Designing a minibinder against ClpS

The target is the ATP-dependent Clp protease adapter protein ClpS.

Target sequence: MGDVSVAPTEIERPESSEAPVERPEPDVPWATLVHNDPVNLMSYVTYVFRSYFGYPKDKADKLMLDVHHKGRAVVSTGSREEMERDVQAMHGYGLWATLTRDR

Starting binder sequence: GEEEEEEDEDEELLLNNPALARLLIQAMRFLMAGDIESAAELLRSSDAEDAEEAIRFFQKIPERNPRMREVFERVLRELR

This is the structural model for those sequences.
């Protein structure tokens, strides 16, 4: 009975790993999404976007208004690692933020 | 408008007062968690002028969010 367990026949056929290099990689950038929070302090949200991202007031206000009126806004895009850092930064400011694919 | 000017003044206050901004950040996190005791202790241990400004910001919580208004009112009672 144990001699069958030393014959890793199913392991010897990892054909999915031999797929052609033509297999498409995900090419859609990642995004940090900020959601309308229960406190809804508009000037604070604008402050965060200007302070952390360095956005000019016009851009920060537009993003804040999207959060307030549309319920959410894409505030940053980039690599997964960059957006993970941005999401954590938004959490540090007390904002409701999530990581998503920018489709 | 007059509301737009007030929001610009509030934003400028936060940009020019990092201690107030940090206080507001931490107080907001406690309020959203419903941690009334921690929020009250934070405000009590902070500079009195900064605490008063943070309270002014939170008084703007919209009426459509009665849960957060109730949490904030409990914090005010704890401060007494």
């Amino acid at each position: 009975m144990g001699d069958v367990s030393v014959a890793p026949t199913e392991i010897e056929r990892p054909e999915s790993s031999e797929a052609p290099v033509e297999r498409p990689e995900p090419d859609v950038p990642w995004a940090t999404l900020v959601h309308n929070d229960p406190v809804n302090l508009m000037s604070y949200v604008t402050y965060v976007f200007r302070s952390y991202f360095g956005y000019p007031k016009d851009k920060a206000d537009k993003l804040m208004l999207d959060v307030h009126h549309k319920g959410r806004a894409v505030v940053s895009t980039g690599s997964r690692e960059e957006m993970e850092r941005d999401v954590q930064a938004m959490h540090g400011y007390g904002l409701w933020a999530t990581l998503t694919r920018d489709r | 408008g007059e509301e737009e000017e007030e929001e610009d003044e509030d934003e400028e206050l936060l940009l020019n007062n990092p201690a107030l901004a940090r206080l507001l950040i931490q107080a907001m996190r406690f309020l959203m968690a419903g941690d009334i005791e921690s929020a009250a202790e934070l405000l009590r241990s902070s500079d009195a002028e900064d605490a008063e400004e943070a309270i002014r910001f939170f008084q703007k919580i919209p009426e459509r969010n009665p849960r957060m208004r109730e949490v904030f009112e409990r914090v005010l009672r704890e401060l007494r």

All structures and binding effects described here are predicted by computation, not measured in the laboratory.

Trial 1 makes the mutation L14F in the binder's first helix, where Leu14 packs against Tyr44 and Tyr47 of the target. Predicted binding is reduced, and the variant cannot be placed reliably on ClpS. An aromatic ring might seem a natural partner for tyrosines, but it may fit this space less well than the smaller leucine.

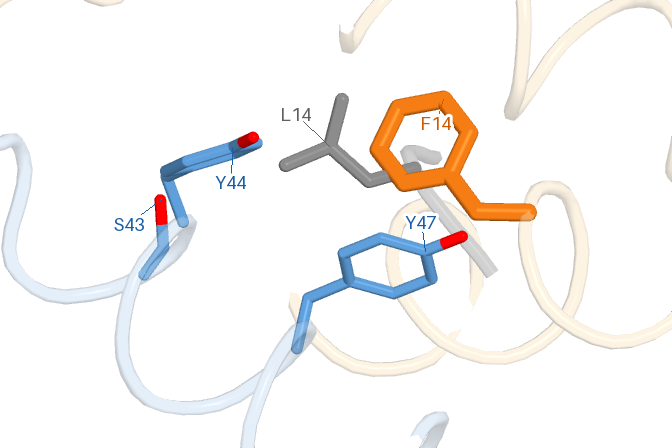
L14F near target Ser43, Tyr44 and Tyr47, with the old side chain in gray, the new one in orange and target residues in blue. Dashes in these pictures mark polar contacts in a single prediction; the discussion ignores those that don't recur across predictions.

Trial 2 tests F58L in the fourth helix. The binder's Phe58 rests against target Leu41. The mutation is disfavored by the calculation, which leaves the binding geometry uncertain. Leucine is still hydrophobic, but perhaps too small to replace the ring's packing.

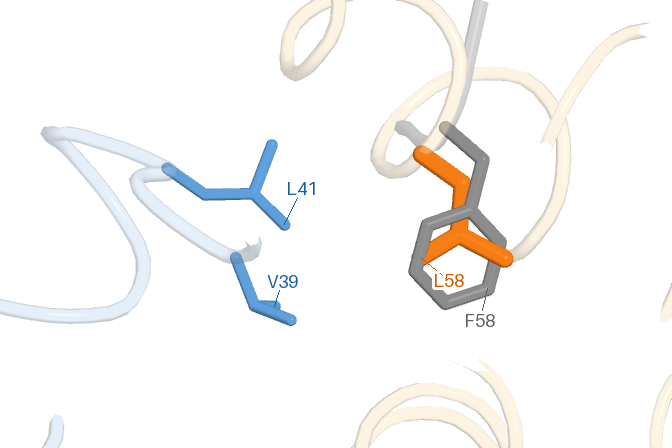
F58L beside target Val39 and Leu41.

Trial 3 combines E7D/R29H/F58W. Binder Glu7 grazes target Met42 and Ser43, Arg29 lightly touches target His91, Gly92 and Gly94, and Phe58 contacts target Leu41. The combination underperforms in silico. With no dependable model of the complex and three simultaneous changes, the loss cannot be assigned to any one of them.

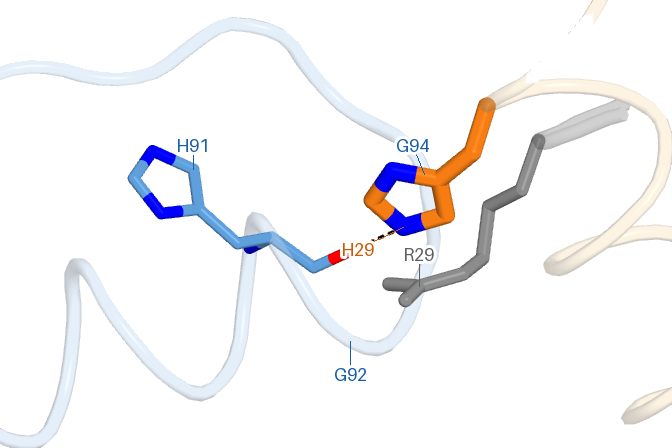
R29H near target His91, Gly92 and Gly94.

Trial 4 introduces E11I in the first helix. Binder Glu11 packs against the target's Thr46 and Arg50 and forms salt bridges with its Arg50 and Lys57, although it also lies near the like-charged Asp61. The mutation is predicted to be deleterious, and no clear binding mode emerges. Isoleucine may give up the charge pairing without offering a polar interaction in return.

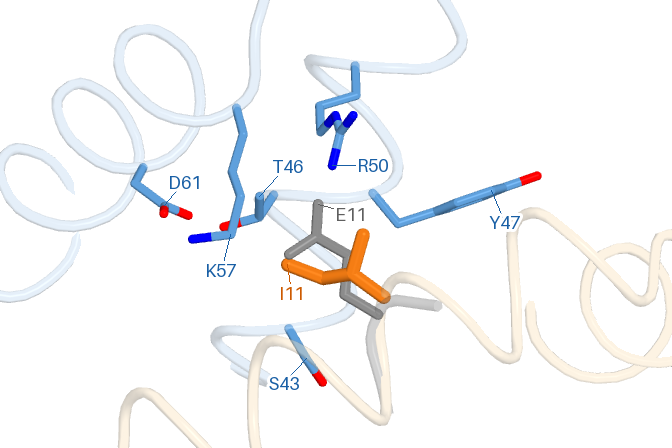
E11I among target Thr46, Arg50, Lys57 and Asp61.

Trial 5 replaces the same salt-bridging glutamate through E11Y. Predicted binding falls relative to the starting design, and the arrangement of the complex is unresolved. Tyrosine can form hydrogen bonds, but its long, rigid side chain may put the hydroxyl in an unhelpful place.

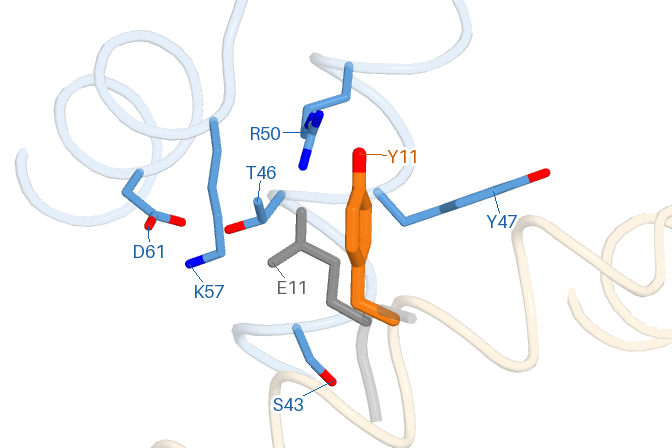
E11Y with target Thr46, Tyr47, Arg50 and Lys57.

Trial 6 makes D10N at a first-helix position that only brushes target Ser43. The calculation disfavors the variant and does not settle on an orientation for it. Asparagine keeps nearly the same shape while removing the charge, and so marginal a contact does not explain the loss.

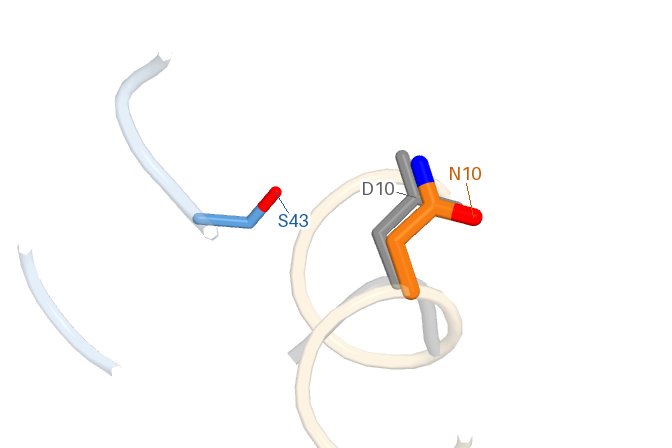
D10N next to target Ser43.

Trial 7 tests A21D in the second helix, where the binder's Ala21 lies against target Tyr47. The variant underperforms in silico and yields no trustworthy complex. A likely reason is that this close, nonpolar contact suits a methyl group better than a larger carboxylate that needs water or polar partners.

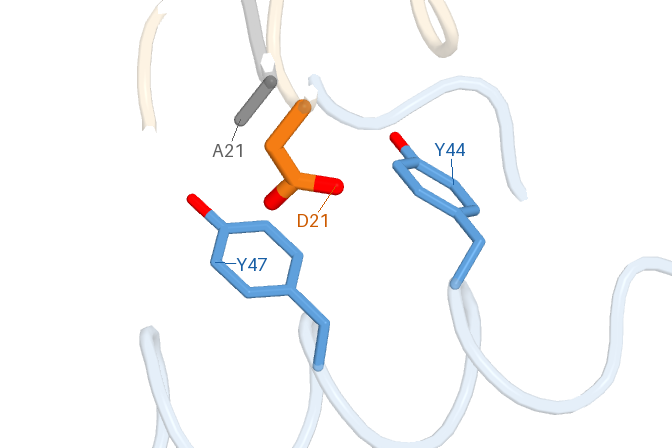
A21D near target Tyr44 and Tyr47, with the variant superimposed on the earlier design's pose.

Trial 8 combines E11M/L14D/F57Q. Binder Glu11 pairs with target Arg50 and Lys57, Leu14 contacts target Tyr44 and Tyr47, and Phe57, in the fourth helix, skims target Leu41 and Ser43. Predicted binding is reduced, with the binder's placement left in doubt. Losing salt bridges and setting a charge against aromatic rings could both be costly, but the effects are not separable. The starting design remains the current lead.

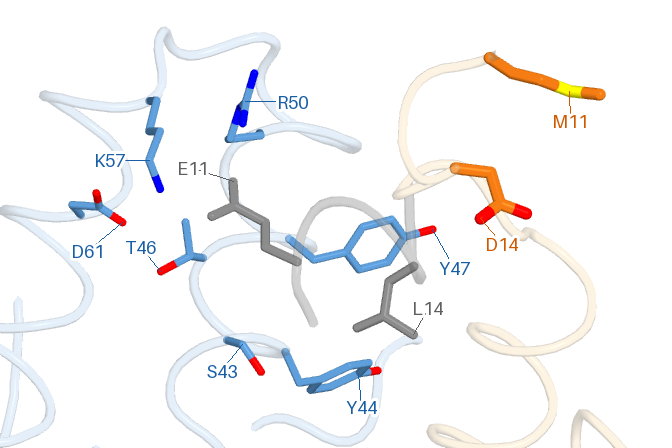
E11M and L14D near target Tyr44, Tyr47, Arg50 and Lys57, with the variant overlaid on the earlier design's pose.

Trial 9 makes E7R/E11T/I25L. Binder Glu7 has only glancing contact with target Met42 and Ser43, Glu11 holds its salt bridges to target Arg50 and Lys57, and Ile25, in the second helix, packs against target Tyr44 and Tyr93. Predicted binding is greatly improved, and this variant becomes the current lead, carrying all three mutations forward.

Binder Arg7 now packs against target Met42, while Leu25 keeps only the contact with target Tyr93. Thr11 hydrogen-bonds to the backbone of target Ser43 and packs against target Thr46 and Tyr47. Elsewhere in the binder, Glu12 gains a salt bridge to target Arg50 and Leu15 reaches target Arg50 and Ser51, while Leu24 and Asn65 lose their packing against target Tyr44 and Pro38, respectively. The salt bridges at position 11 are evidently replaceable. Threonine may supply a short polar anchor that isoleucine and tyrosine could not, although its contribution is not isolated from the other two mutations.

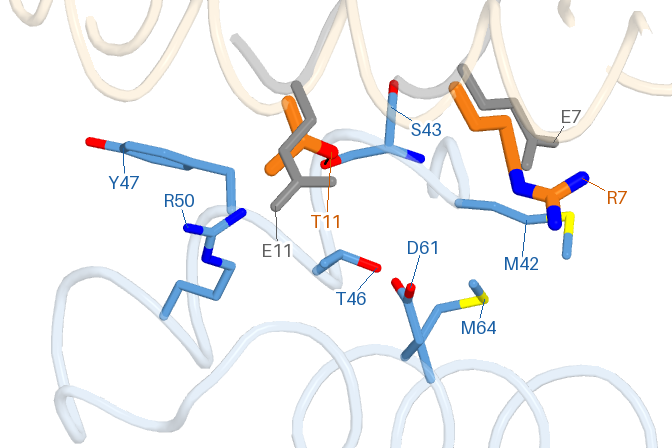
E11T and E7R with target Met42, Ser43, Thr46, Tyr47 and Arg50.

Trial 10 applies L14F/V71A/E78M to the current lead. Binder Leu14 sits against target Tyr44 and Tyr47, whereas Val71 and Glu78, in the fifth helix, make no persistent contact with ClpS. The set is strongly disfavored by the calculation. Phe14 touches both tyrosines and also target Ser43, while the other two positions stay out of contact, so a broader footprint is no guarantee of improvement. A poorly fitting ring would agree with trial 1, but the fifth-helix changes might also disturb the binder's fold.

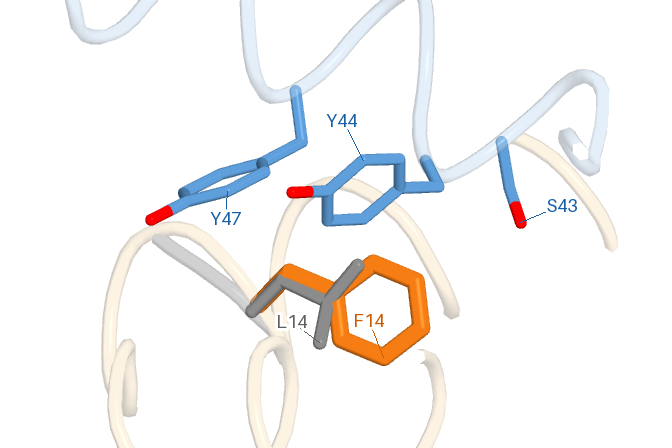
L14F against target Ser43, Tyr44 and Tyr47.

Trial 11 tests A21L at the binder alanine facing target Tyr47. Predicted binding drops sharply, and the complex can no longer be modelled with confidence. Since both charged aspartate and hydrophobic leucine fare poorly here, the position probably has room only for a small side chain.

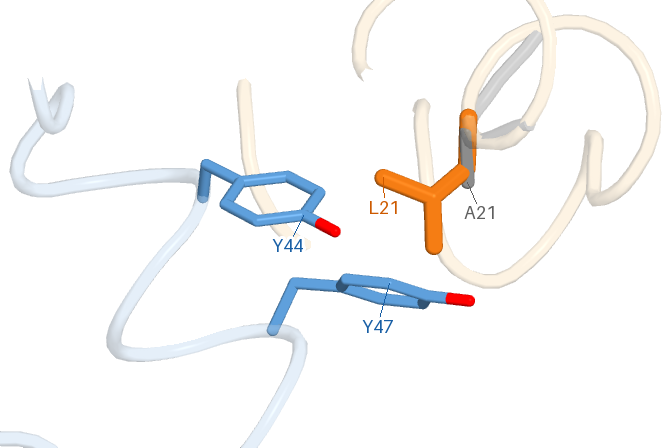
A21L near target Tyr44 and Tyr47, with the variant placed on the earlier design's pose.

Trial 12 combines D8E/M28Y/M68S. Binder Asp8 packs and forms a salt bridge with target Lys57, close to the like-charged target Asp61. Met28 lightly touches target Val39 and Tyr44, and Met68, in the fifth helix, packs against that same valine. The combination is predicted to be deleterious.

Glu8 still touches target Lys57 but loses the salt bridge, and Ser68 makes no lasting contact. Tyr28 hydrogen-bonds to target Asp37 and packs against target Val39, while binder Ile61 gains contacts with target Val39 and Leu41. The lost charge pair and methionine packing may outweigh these gains, but no single mutation can be blamed.

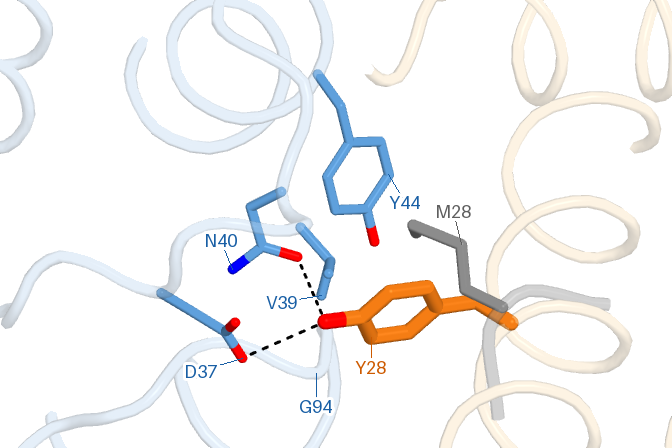
M28Y near target Asp37, Val39 and Tyr44.

Trial 13 makes L25M, changing the binder leucine that contacts target Tyr93. The variant underperforms the current lead in silico. Met25 touches the same tyrosine, so the contacts alone do not account for the difference. Its flexible, unbranched chain may fit less snugly.

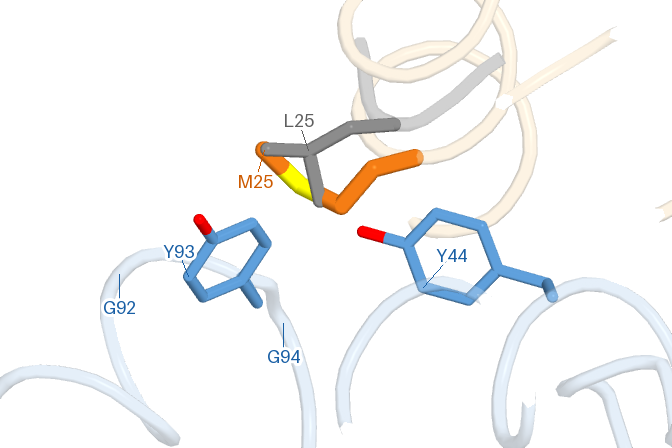
L25M with target Tyr44, Gly92 and Tyr93.

Trial 14 puts an aromatic residue in place of that leucine, again facing target Tyr93, through L25F. Predicted binding is reduced. Phe25 packs against target Gly92 as well as Tyr93, but binder Arg29 loses its hydrogen bond to the backbone of target His91. The ring may shift the neighboring interaction, and together with the methionine result this suggests that shape matters here beyond hydrophobicity.

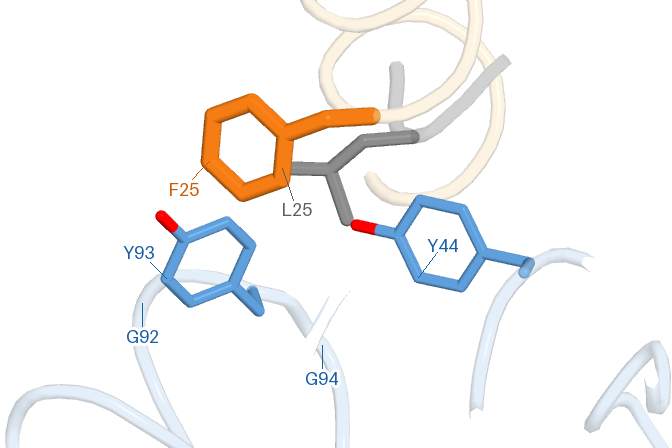
L25F with target Gly92, Tyr93 and Gly94.

Trial 15 tests E12A in the first helix, where binder Glu12 forms a salt bridge with target Arg50. The mutation is predicted to be roughly neutral and is not carried forward. Ala12 has no stable contact with ClpS, which suggests that the bridge contributes little, as is common for charge pairs exposed to water.

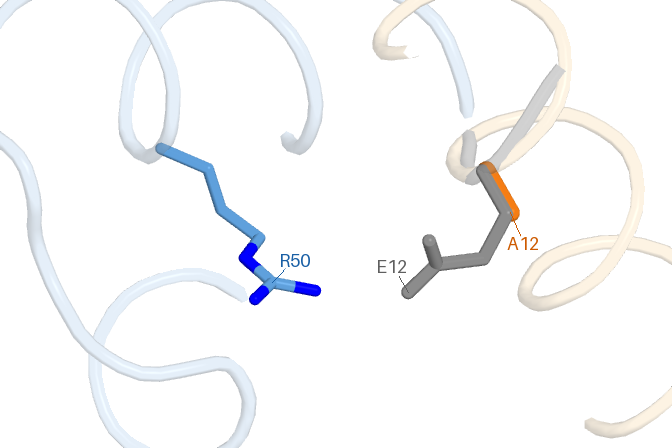
E12A near target Arg50.

Trial 16 introduces L15E, also in the first helix. Binder Leu15 packs against target Tyr47, Arg50 and Ser51. The mutation is favored by the calculation, and the variant becomes the current lead. Glu15 keeps the Tyr47 contact and takes over the salt bridge to Arg50 from binder Glu12. Farther away, binder Phe58 gains packing against target Val39 and Leu41, and Pro62 against target Asn40, while Phe57 loses contact with target Leu41. Glutamate probably suits this boundary between aromatic and charged surfaces, since its methylene groups can lie on the tyrosine while its carboxylate meets the arginine.

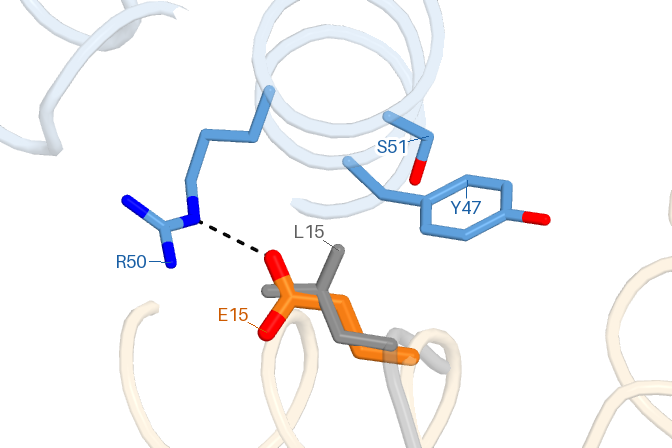
L15E with target Tyr47, Arg50 and Ser51.

The best design overall carries E7R/E11T/L15E/I25L. It far outperforms the starting design in silico, and its interface is predicted with confidence.

Final binder sequence: GEEEEERDEDTELLENNPALARLLLQAMRFLMAGDIESAAELLRSSDAEDAEEAIRFFQKIPERNPRMREVFERVLRELR

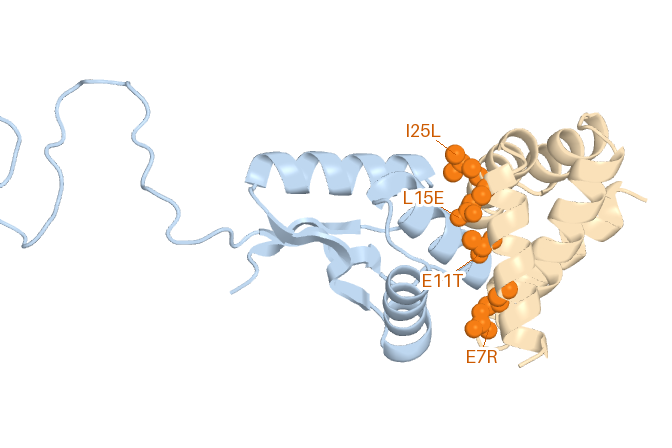
The final complex, with the target in pale blue, the binder in pale orange and side chains that differ from the start as orange spheres.

The predictions favor closely fitted, modestly sized side chains around the target's tyrosines: binder Leu14 against Tyr44 and Tyr47, Ala21 against Tyr47, and Leu25 against Tyr93. They also favor an acidic residue at binder position 15 to pair with target Arg50, whereas the one at position 12 appears dispensable. Thr11, bonded to the backbone of target Ser43, and Arg7, lying against target Met42, are supported as a set with Leu25.

In the final model, binder Met28, Met32, Phe58, Ile61 and Met68 provide nonpolar cover for the target loop around Val39. Polar contacts complete the interface: binder Asp8 pairs with target Lys57, Arg29 bonds to the backbone of target His91 and Gly92, Arg64 to target His68, and Asn65 to the backbone of target Pro38. Most of these positions were not tested individually.

The calculations argue against enlarging binder positions 14 and 21, using methionine or phenylalanine at 25, placing isoleucine or tyrosine at 11, shrinking Phe58 to leucine, or exchanging Asp10 for asparagine. On this surface, they favor matching shape and well-placed polar groups over added hydrophobic bulk.